Changing an antibody Fv against a phage protein

The target is a phage protein, or possibly one domain of it, and the binder is an antibody Fv. All structures and outcomes here come from computational predictions assessed at the interface, and none is measured. Residues are numbered sequentially along each chain shown, not by an antibody convention.

Target sequence: MKSIEEYYAIARVLFLEAHPEIKTGIAQLTDADAAKLGMTLSQLQDMQTDRAYAAFTREKKLDGMLFAIQLAEPDKAVAAEAIEAYLRQHATALGMTWEEFCIKNEL

Starting design: VH: EVQLVESGGGLVQPGGSLRLSCSASGFTFSTYSMHWVRQVPGKGLVWISFTTSSGSIIAYADSVRGRFIISRDNAKNTLYLEMNNLRGEDTAVYYCAREEMGRLDWGQGTLVTVSS VL: DIQLTQSPDSLAVSLGERATINCKSSQSVLNEKYKLNLLNWYQQRPGQPPRLLIHWASYRASGVPDRFSGSGFGTDFTLTITSLQAEDVAIYYCQQYRRFPRTFGQGTKLEIK

In silico complex, binder last:
Amino acid sequence: MKSIEEYYAIARVLFLEAHPEIKTGIAQLTDADAAKLGMTLSQLQDMQTDRAYAAFTREKKLDGMLFAIQLAEPDKAVAAEAIEAYLRQHATALGMTWEEFCIKNEL
Amino acid sequence: EVQLVESGGGLVQPGGSLRLSCSASGFTFSTYSMHWVRQVPGKGLVWISFTTSSGSIIAYADSVRGRFIISRDNAKNTLYLEMNNLRGEDTAVYYCAREEMGRLDWGQGTLVTVSS
Amino acid sequence: DIQLTQSPDSLAVSLGERATINCKSSQSVLNEKYKLNLLNWYQQRPGQPPRLLIHWASYRASGVPDRFSGSGFGTDFTLTITSLQAEDVAIYYCQQYRRFPRTFGQGTKLEIK
């Protein structure tokens, strides 16, 4: 099982592969574009990738980290473990017991 | 290892009463929702009742509402089903089940036979 | 109430071949917030209690062989068993937990041909 950060890193790549128009737009950014914003080209490309991913998941009403696991993990048994771990972390962050979290979210 | 052991089944006449018990071990019983599910021999599974870990939320299938009472004693790690005004259609194997995020872990069941 | 209808009611399949079992829900079992289908598959071998095979329509439970897989979305679901083995003789049930009352499909009996 990978960390959520590792899953997101994989999911970003797969997301761009699935959206060639977005991938092309990011690939057309230049050093001059980045310099205007006080950053490297790589930093600008990463930022624009993160923004595109967030915009996509928000438009589709998806939980962005849960979607990253579903996209990035081909082994369904491992994916189930990662999803459960993520949801339990989410419940803890909200100050809820697991049972309360599941009831509130209809899980 | 989750273990659930049902008991209290047997032969009872129509209109009679019976109390089933389910003894739990191998997990922290007081933090889990619990269910009863029954199965008429040779037939499918039918959900009966549910209680949250504290007993604060309870649900029943329409076929048993008003006749069956689910309860739990967290100090004894035991789930109960009090069955009243029993009918022939209540004849079944009764399973105790622990829920974790919609997943059920099942006991071995106890047979209840309602017959004259 | 959400009705689950399985098809077929029974099937016979040769060892090593593929079995397919369908489950149709009268209402969506999708959790909209997380996009998880609240549908499980259980196996019940003769004389045994049910055993969980698949959670969230397509996620195998711990210890379940990879020849078992689930698919589907919303109202239409499929359990697939590849490389069928003698130990797979059982009745298979789909089950939803999206709403109370929890409901099961009527079951599908799988036999070796």
């Amino acid at each position: 099982m990978k960390s959520i950060e590792e899953y997101y890193a994989i999911a970003r790549v797969l997301f761009l592969e699935a959206h060639p128009e977005i991938k092309t737009g990011i690939a057309q950014l230049t050093d001059a574009d980045a310099a205007k914003l006080g950053m490297t080209l790589s930093q600008l490309q990463d930022m624009q990738t993160d923004r595109a991913y967030a915009a996509f998941t928000r438009e589709k009403k998806l939980d962005g980290m849960l979607f990253a696991i579903q996209l990035a993990e081909p082994d369904k048994a491992v994916a189930a473990e990662a999803i459960e771990a993520y949801l339990r972390q989410h419940a803890t962050a909200l100050g809820m017991t697991w049972e309360e979290f599941c009831i509130k979210n209809e899980l | 290892e989750v273990q659930l052991v049902e008991s209290g089944g047997g032969l009872v006449q129509p209109g009679g009463s019976l109390r089933l018990s389910c003894s739990a071990s191998g997990f922290t019983f007081s933090t889990y929702s619990m269910h009863w599910v029954r199965q008429v021999p040779g037939k499918g599974l039918v959900w009966i009742s549910f209680t949250t870990s504290s007993g604060s939320i309870i649900a029943y299938a329409d076929s048993v509402r008003g006749r069956f009472i689910i309860s739990r004693d967290n100090a004894k790690n035991t789930l109960y089903l009090e069955m009243n005004n029993l009918r022939g259609e209540d004849t079944a194997v009764y399973y105790c089940a622990r829920e974790e995020m919609g997943r059920l872990d099942w006991g071995q069941g106890t047979l209840v036979t309602v017959s004259s | 109430d959400i009705q689950l209808t399985q098809s077929p009611d029974s099937l016979a399949v040769s060892l090593g071949e593929r079995a397919t079992i369908n489950c149709k829900s009268s209402q969506s079992v999708l959790n909209e917030k997380y996009k998880l289908n609240l549908l499980n598959w259980y196996q019940q071998r003769p004389g045994q209690p049910p055993r969980l095979l698949i959670h969230w329509a397509s996620y195998r439970a711990s210890g379940v062989p990879d020849r078992f897989s689930g698919s589907g979305f919303g109202t239409d679901f499929t359990l697939t068993i590849t490389s069928l083995q003698a130990e797979d003789v059982a009745i298979y049930y789909c089950q939803q937990y999206r709403r109370f009352p929890r409901t099961f499909g009527q079951g599908t009996k799988l036999e070796i041909k």

The starting design sits on a largely helical surface. Heavy-chain Ser33 and Ser53 hydrogen bond to target Glu99, and heavy-chain Thr52 rests against it. In CDR-H3, Glu100 and Arg103 form salt bridges with target Arg88 and Glu84 respectively, while Met101 lies against target Glu84 and Trp98. Light-chain Tyr34 sits among target Leu66, Leu87, Phe101, Asn105 and Leu107, and light-chain Trp56 and Tyr59 cover the helix around target Ala80 and Ile83. This design is the first running best.

The first variant carries light-chain Leu38Ile and Arg98Lys, and it ranks about level with the start. Ile38 settles against target Leu107, which the leucine only grazed, and Lys98 keeps the arginine's salt bridge to target Glu106. Both changes preserve the chemistry of their positions, and neither is carried forward.

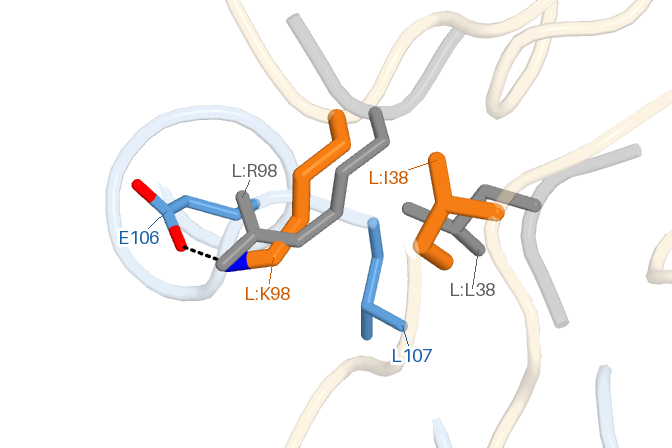
Light-chain Leu38Ile and Arg98Lys beside target Glu106 and Leu107, with old side chains in gray, new ones in orange and target residues in blue. Throughout, dashed lines are the polar contacts of just the one model drawn; the description keeps to bonds found in a majority of the models.

Heavy-chain Ser33Tyr with light-chain Tyr59Glu ranks far worse. No reliable pose emerges, so there are no new contacts to read. A bulky ring may not fit where Ser33 bonded to target Glu99, and a carboxylate seems a poor match for target Ala79, Ala80 and Ile83, which Tyr59 covered.

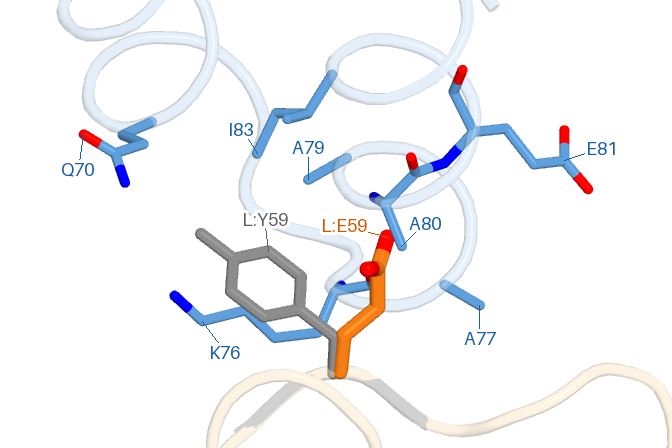
Light-chain Tyr59Glu, laid onto the earlier design's pose, near target Lys76, Ala79, Ala80 and Ile83.

For light-chain Tyr34His, Ser58Pro and Tyr59Trp together, the predicted effect is strongly negative, and the placement of the Fv is uncertain. Histidine offers a smaller, more polar ring to the mostly hydrophobic patch around Tyr34. Ser58 only brushed target Lys76, but proline could strain the loop just ahead of the enlarged ring at 59. These possibilities cannot be separated.

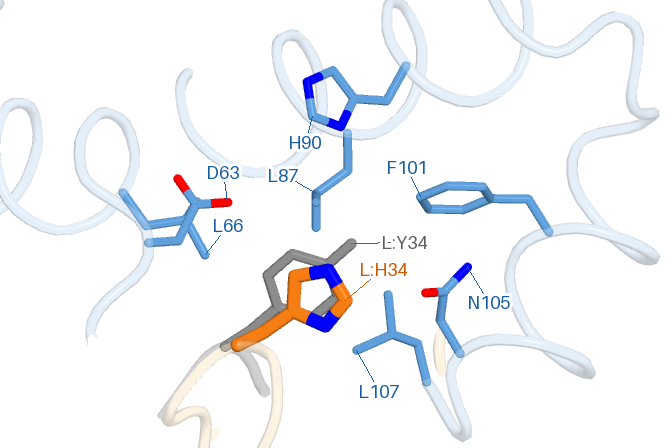
Light-chain Tyr34His with target Leu66, Leu87, Phe101 and Leu107.

Pairing heavy-chain Ser53Tyr with light-chain Tyr59Leu also ranks far worse, with no dependable pose. Ser53 held target Glu99 through backbone and side-chain hydrogen bonds, a close arrangement that tyrosine could disrupt. Leucine at 59 remains hydrophobic but lacks a flat face to lay along the target helix.

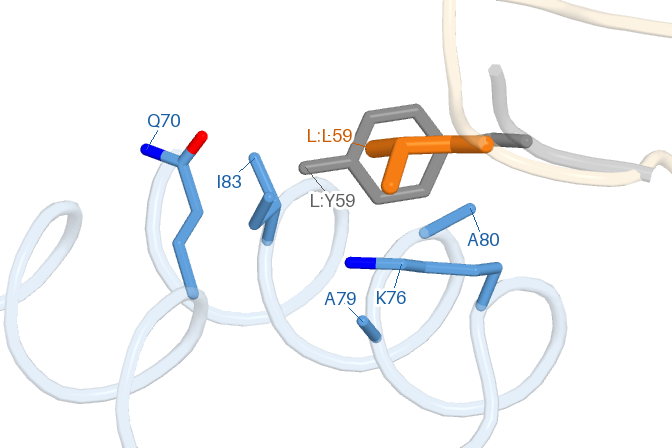
Light-chain Tyr59Leu near target Lys76, Ala79, Ala80 and Ile83.

Light-chain Leu38Val with Tyr59Trp has a large negative predicted effect. Valine shortens a side chain that hardly reached target Glu106 and Leu107, and tryptophan widens the ring over target Ala80 and Ile83. The pose is unresolved, and the earlier contacts do not explain so large a drop.

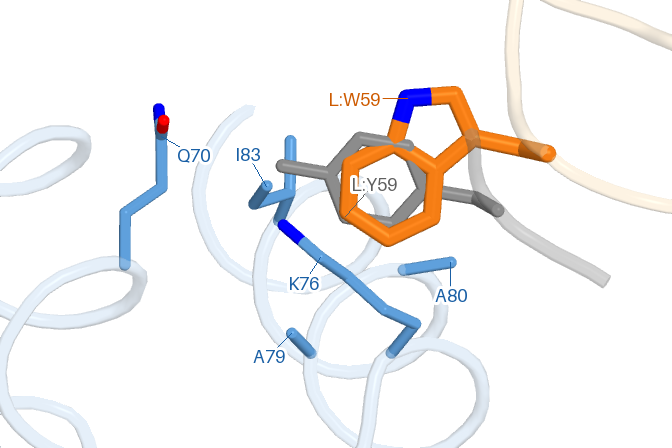
Light-chain Tyr59Trp near target Gln70, Lys76, Ala80 and Ile83.

A variant with heavy-chain Ser33Met and light-chain Leu36Gly and Leu38Phe ranks far below the running best. Again the complex cannot be placed with confidence. Methionine gives up the hydroxyl that suited target Glu99. The two leucines touched the target only lightly, but removing one side chain and enlarging the other may reshape CDR-L1.

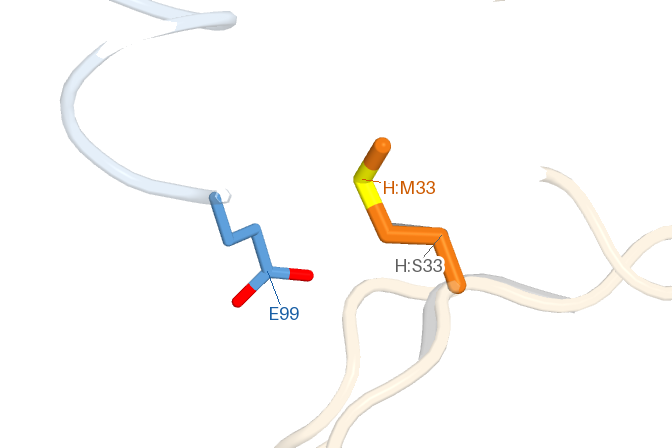
Heavy-chain Ser33Met, laid onto the earlier design's pose, beside target Glu99.

With heavy-chain Tyr32Asn and Met101Ser, the predicted effect is positive. Asn32 just reaches target Glu99, where the tyrosine had no lasting contact. Met101 simply lay against target Glu84 and Trp98, whereas Ser101 hydrogen bonds to both and stays close against the tryptophan. A small hydroxyl plausibly suits this partly polar spot, though the gain belongs to the pair. Both changes enter the running best.

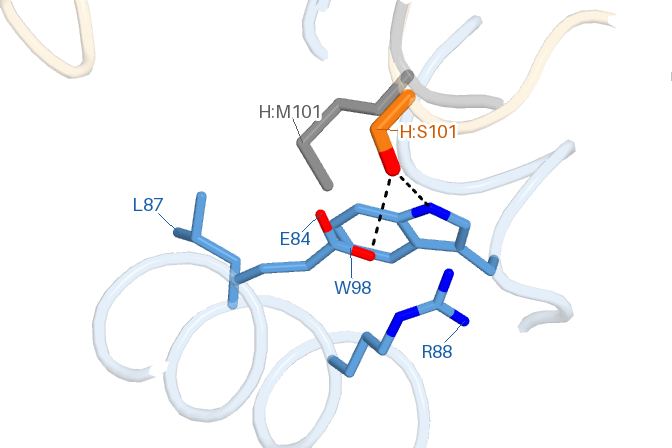
Heavy-chain Met101Ser with target Glu84, Leu87, Arg88 and Trp98.

Heavy-chain Ser33Gly with light-chain Tyr34Met and Arg98Lys ranks worse. Glycine loses the hydrogen bonds to target Glu99, and Lys98 does not hold the salt bridge to target Glu106. Met34 touches the same target residues as the tyrosine did, while light-chain Lys33 shifts its hydrogen bond from target Asn105 to the backbone of target Lys104. The lost polar contacts may account for the decline.

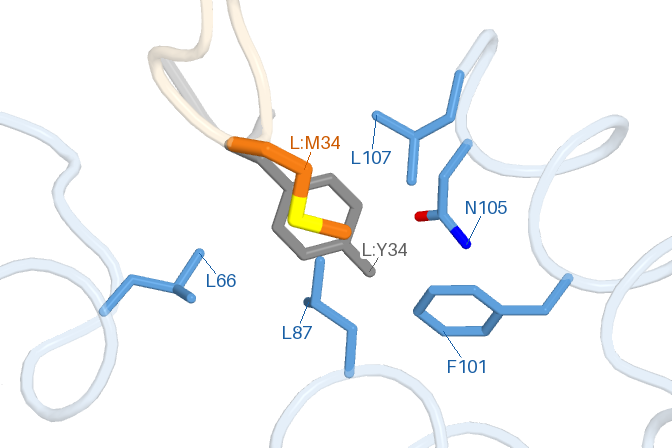
Light-chain Tyr34Met among target Leu66, Leu87, Phe101, Asn105 and Leu107.

The predicted effect of light-chain Lys33Ser, Leu38Arg and Arg98Ile is strongly negative. Ser33 loses the hydrogen bond to target Asn105, and Ile98 puts a hydrocarbon against target Glu106 in place of a salt bridge. Arg38 adds hydrogen bonds to the backbone of target Glu106 and Leu107, but these apparently cannot offset the losses, or a charge this close to Leu107 has its own cost.

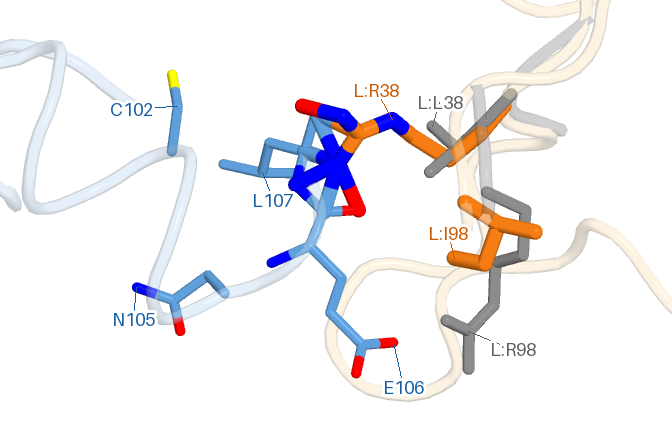
Light-chain Leu38Arg and Arg98Ile near target Asn105, Glu106 and Leu107.

Combining heavy-chain Ser101Thr and Arg103Lys with light-chain Tyr59Trp ranks worse. Thr101 keeps the hydrogen bonds to target Glu84 and Trp98, and Lys103 keeps the salt bridge to Glu84. Trp59 covers the same stretch of helix but loses the hydrogen bond that Tyr59 makes to target Gln70 in the running best. That loss may contribute, although the pose shows that tryptophan can fit here.

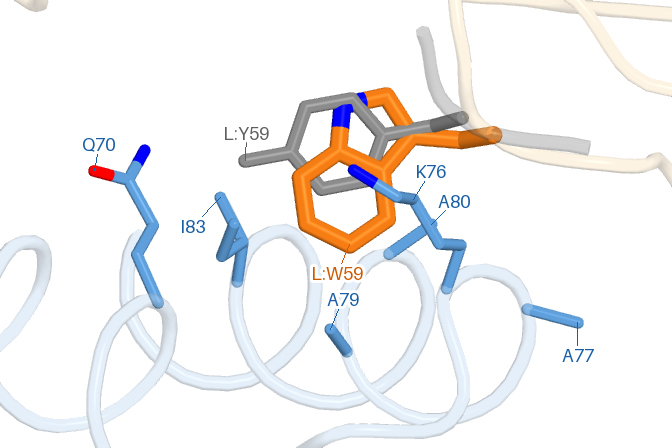
Light-chain Tyr59Trp with target Gln70, Lys76, Ala80 and Ile83.

Light-chain Arg60Gly, Ala61Met and Arg98Lys together rank better. Gly60 gives up a salt bridge to target Asp75 and only skims target Lys76 and Ala77. Met61 comes just within reach of Ala77, and Lys98 has only faint contact with target Glu106. The contacts do not explain the gain, since salt bridges are lost and little is added. All three changes join the running best.

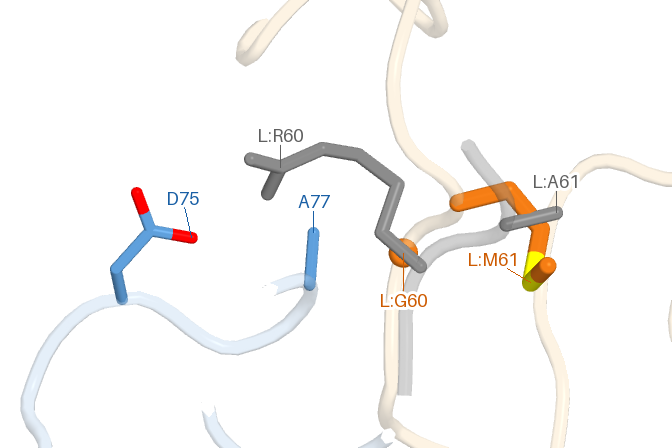
Light-chain Arg60Gly and Ala61Met near target Asp75 and Ala77.

For heavy-chain Arg103Lys with light-chain Leu38Ile, the predicted effect is positive. Each keeps its predecessor's contact, Lys103 with target Glu84 and Ile38 with target Leu107. The differences lie nearby: heavy-chain Ser101 adds a hydrogen bond to target Arg88, and light-chain Lys98 and Arg99 both form salt bridges with target Glu106. Each change appeared earlier in a variant that brought no gain, so their value probably depends on their surroundings. Both are carried forward.

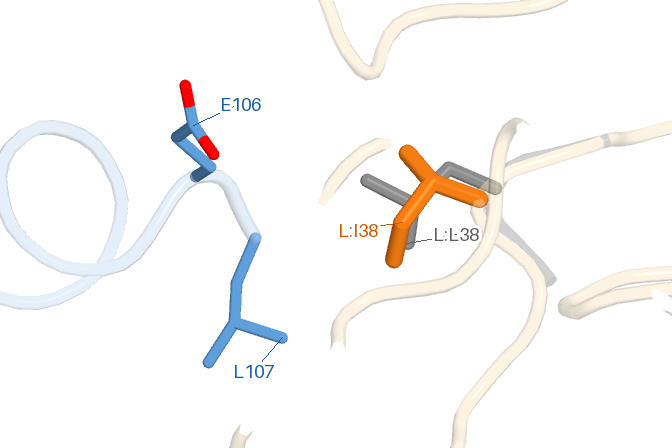
Light-chain Leu38Ile beside target Glu106 and Leu107.

Heavy-chain Ser101Glu with light-chain Tyr34Asn ranks far worse and yields no trustworthy pose. Glutamate would bring a negative charge next to target Glu84, where the serine made a hydrogen bond. Asparagine would leave a short polar group facing target Leu66, Leu87, Phe101 and Leu107. Either could unseat the Fv.

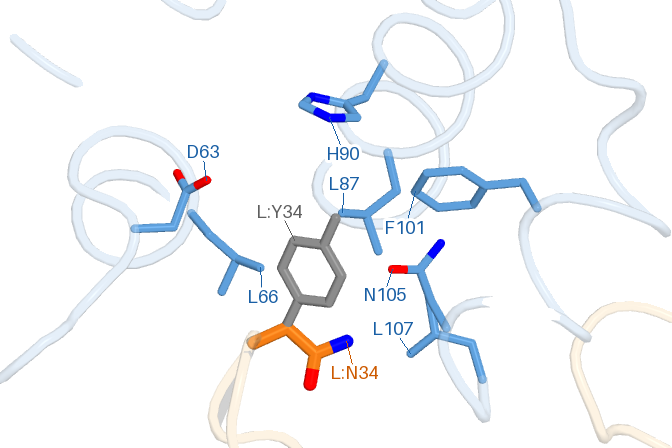
Light-chain Tyr34Asn, laid onto the earlier design's pose, with target Leu66, Leu87, Phe101 and Leu107.

Light-chain Leu36Val and Tyr59Ser have a negative predicted effect. Val36 no longer rests on target Leu66. Ser59 loses the hydrogen bond to target Gln70 and most of the ring's contact along the helix, and light-chain Lys98 loses its salt bridge to target Glu106. The shorter side chains probably leave hydrophobic target surface uncovered.

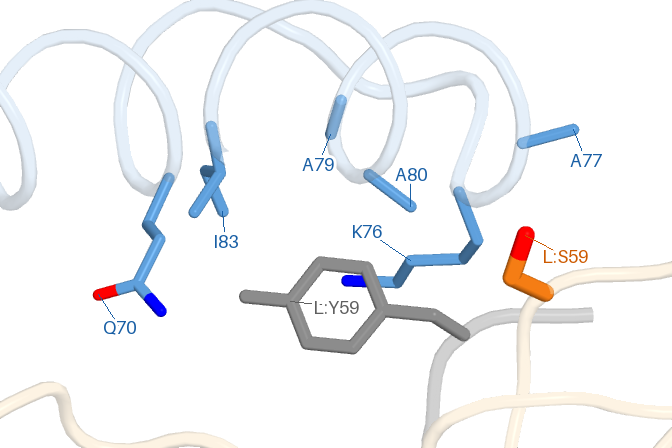
Light-chain Tyr59Ser near target Gln70, Lys76, Ala77 and Ala80.

With heavy-chain Thr52Lys and Ser101Tyr, the design ranks far worse. Lys52 lies against target Glu99 and Ile103 without forming a salt bridge. Tyr101 still bonds to target Glu84 and reaches target Cys102, but the hydrogen bonds to target Arg88 and Trp98 disappear. Heavy-chain Ile57 also leaves target Ile103, and light-chain Trp56 leaves target Ala80, which suggests that the added bulk shifts the Fv.

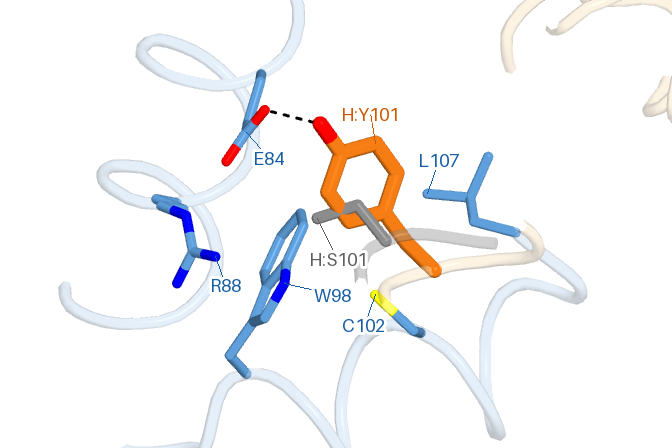
Heavy-chain Ser101Tyr with target Glu84, Arg88, Trp98 and Cys102.

Heavy-chain Lys103Asn with light-chain Gly60Trp and Tyr97Val gives a strongly negative predicted effect. Short, neutral Asn103 loses the salt bridge to target Glu84, and Val97 scarcely reaches target Leu107, where the tyrosine made firm contact. Trp60 gains contact with target Lys76, which seems too little to compensate.

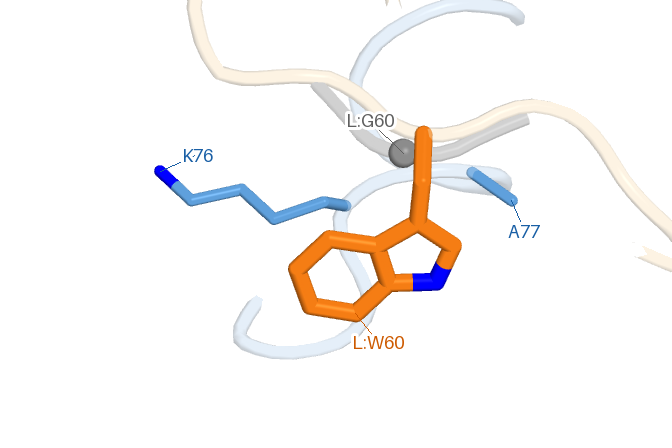
Light-chain Gly60Trp near target Lys76 and Ala77.

Light-chain Tyr34Leu with Trp56Leu ranks far worse, and no settled pose is found. Tyr34 lay in the patch around target Leu87 and Phe101, and Trp56 covered target Ala80 and Ile83. Leucine keeps both positions hydrophobic, so the smaller size and different shape may be the problem.

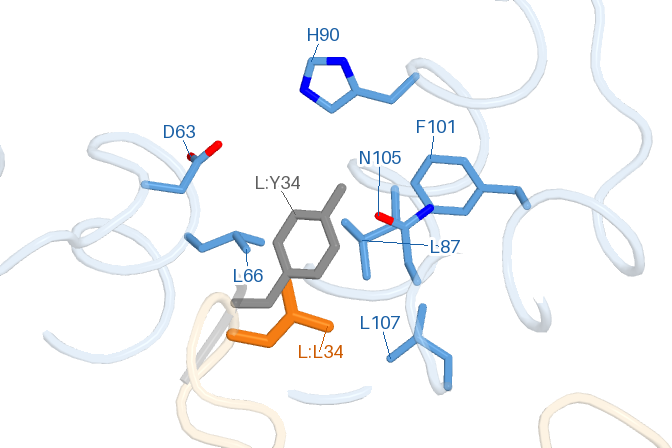
Light-chain Tyr34Leu with target Leu66, Leu87, Phe101 and Leu107.

The overall best design carries heavy-chain Tyr32Asn, Met101Ser and Arg103Lys, and light-chain Leu38Ile, Arg60Gly, Ala61Met and Arg98Lys. It ranks far better than the start, and its interface is predicted with confidence.

Final design: VH: EVQLVESGGGLVQPGGSLRLSCSASGFTFSTNSMHWVRQVPGKGLVWISFTTSSGSIIAYADSVRGRFIISRDNAKNTLYLEMNNLRGEDTAVYYCAREESGKLDWGQGTLVTVSS VL: DIQLTQSPDSLAVSLGERATINCKSSQSVLNEKYKLNILNWYQQRPGQPPRLLIHWASYGMSGVPDRFSGSGFGTDFTLTITSLQAEDVAIYYCQQYKRFPRTFGQGTKLEIK

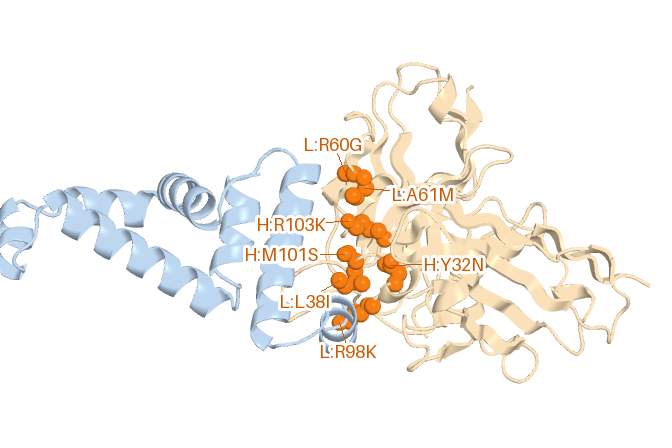
The whole final complex, with the target in pale blue, the binder in pale orange and the side chains that differ from the start as orange spheres.

Because the changes always come in groups, preferences at single positions remain inferences. On the heavy chain, the predictions favor small hydroxyl side chains: Ser33 and Ser53 for target Glu99, and Ser101 between target Glu84, Arg88 and Trp98. They also favor a positive charge at heavy-chain 103 for target Glu84, and at light-chain 98 and 99 for target Glu106.

On the target's hydrophobic surface, the predictions favor keeping the light-chain aromatics. Tyr34 covers target Leu66, Leu87, Phe101 and Leu107, Trp56 and Tyr59 cover target Ala80 and Ile83, and Tyr97 meets target Leu107. Tyr59 also offers its hydroxyl to target Gln70, and every variant that replaces it or Tyr34 ranks worse. Light-chain Leu36 and Ile38 complete this surface with aliphatic side chains, while the salt bridge from light-chain 60 to target Asp75 appears dispensable. The changes to avoid are those that crowd the heavy-chain serines, shrink the light-chain rings, remove the positive partners of target Glu84 and Glu106, or put a charge against the hydrophobic patches.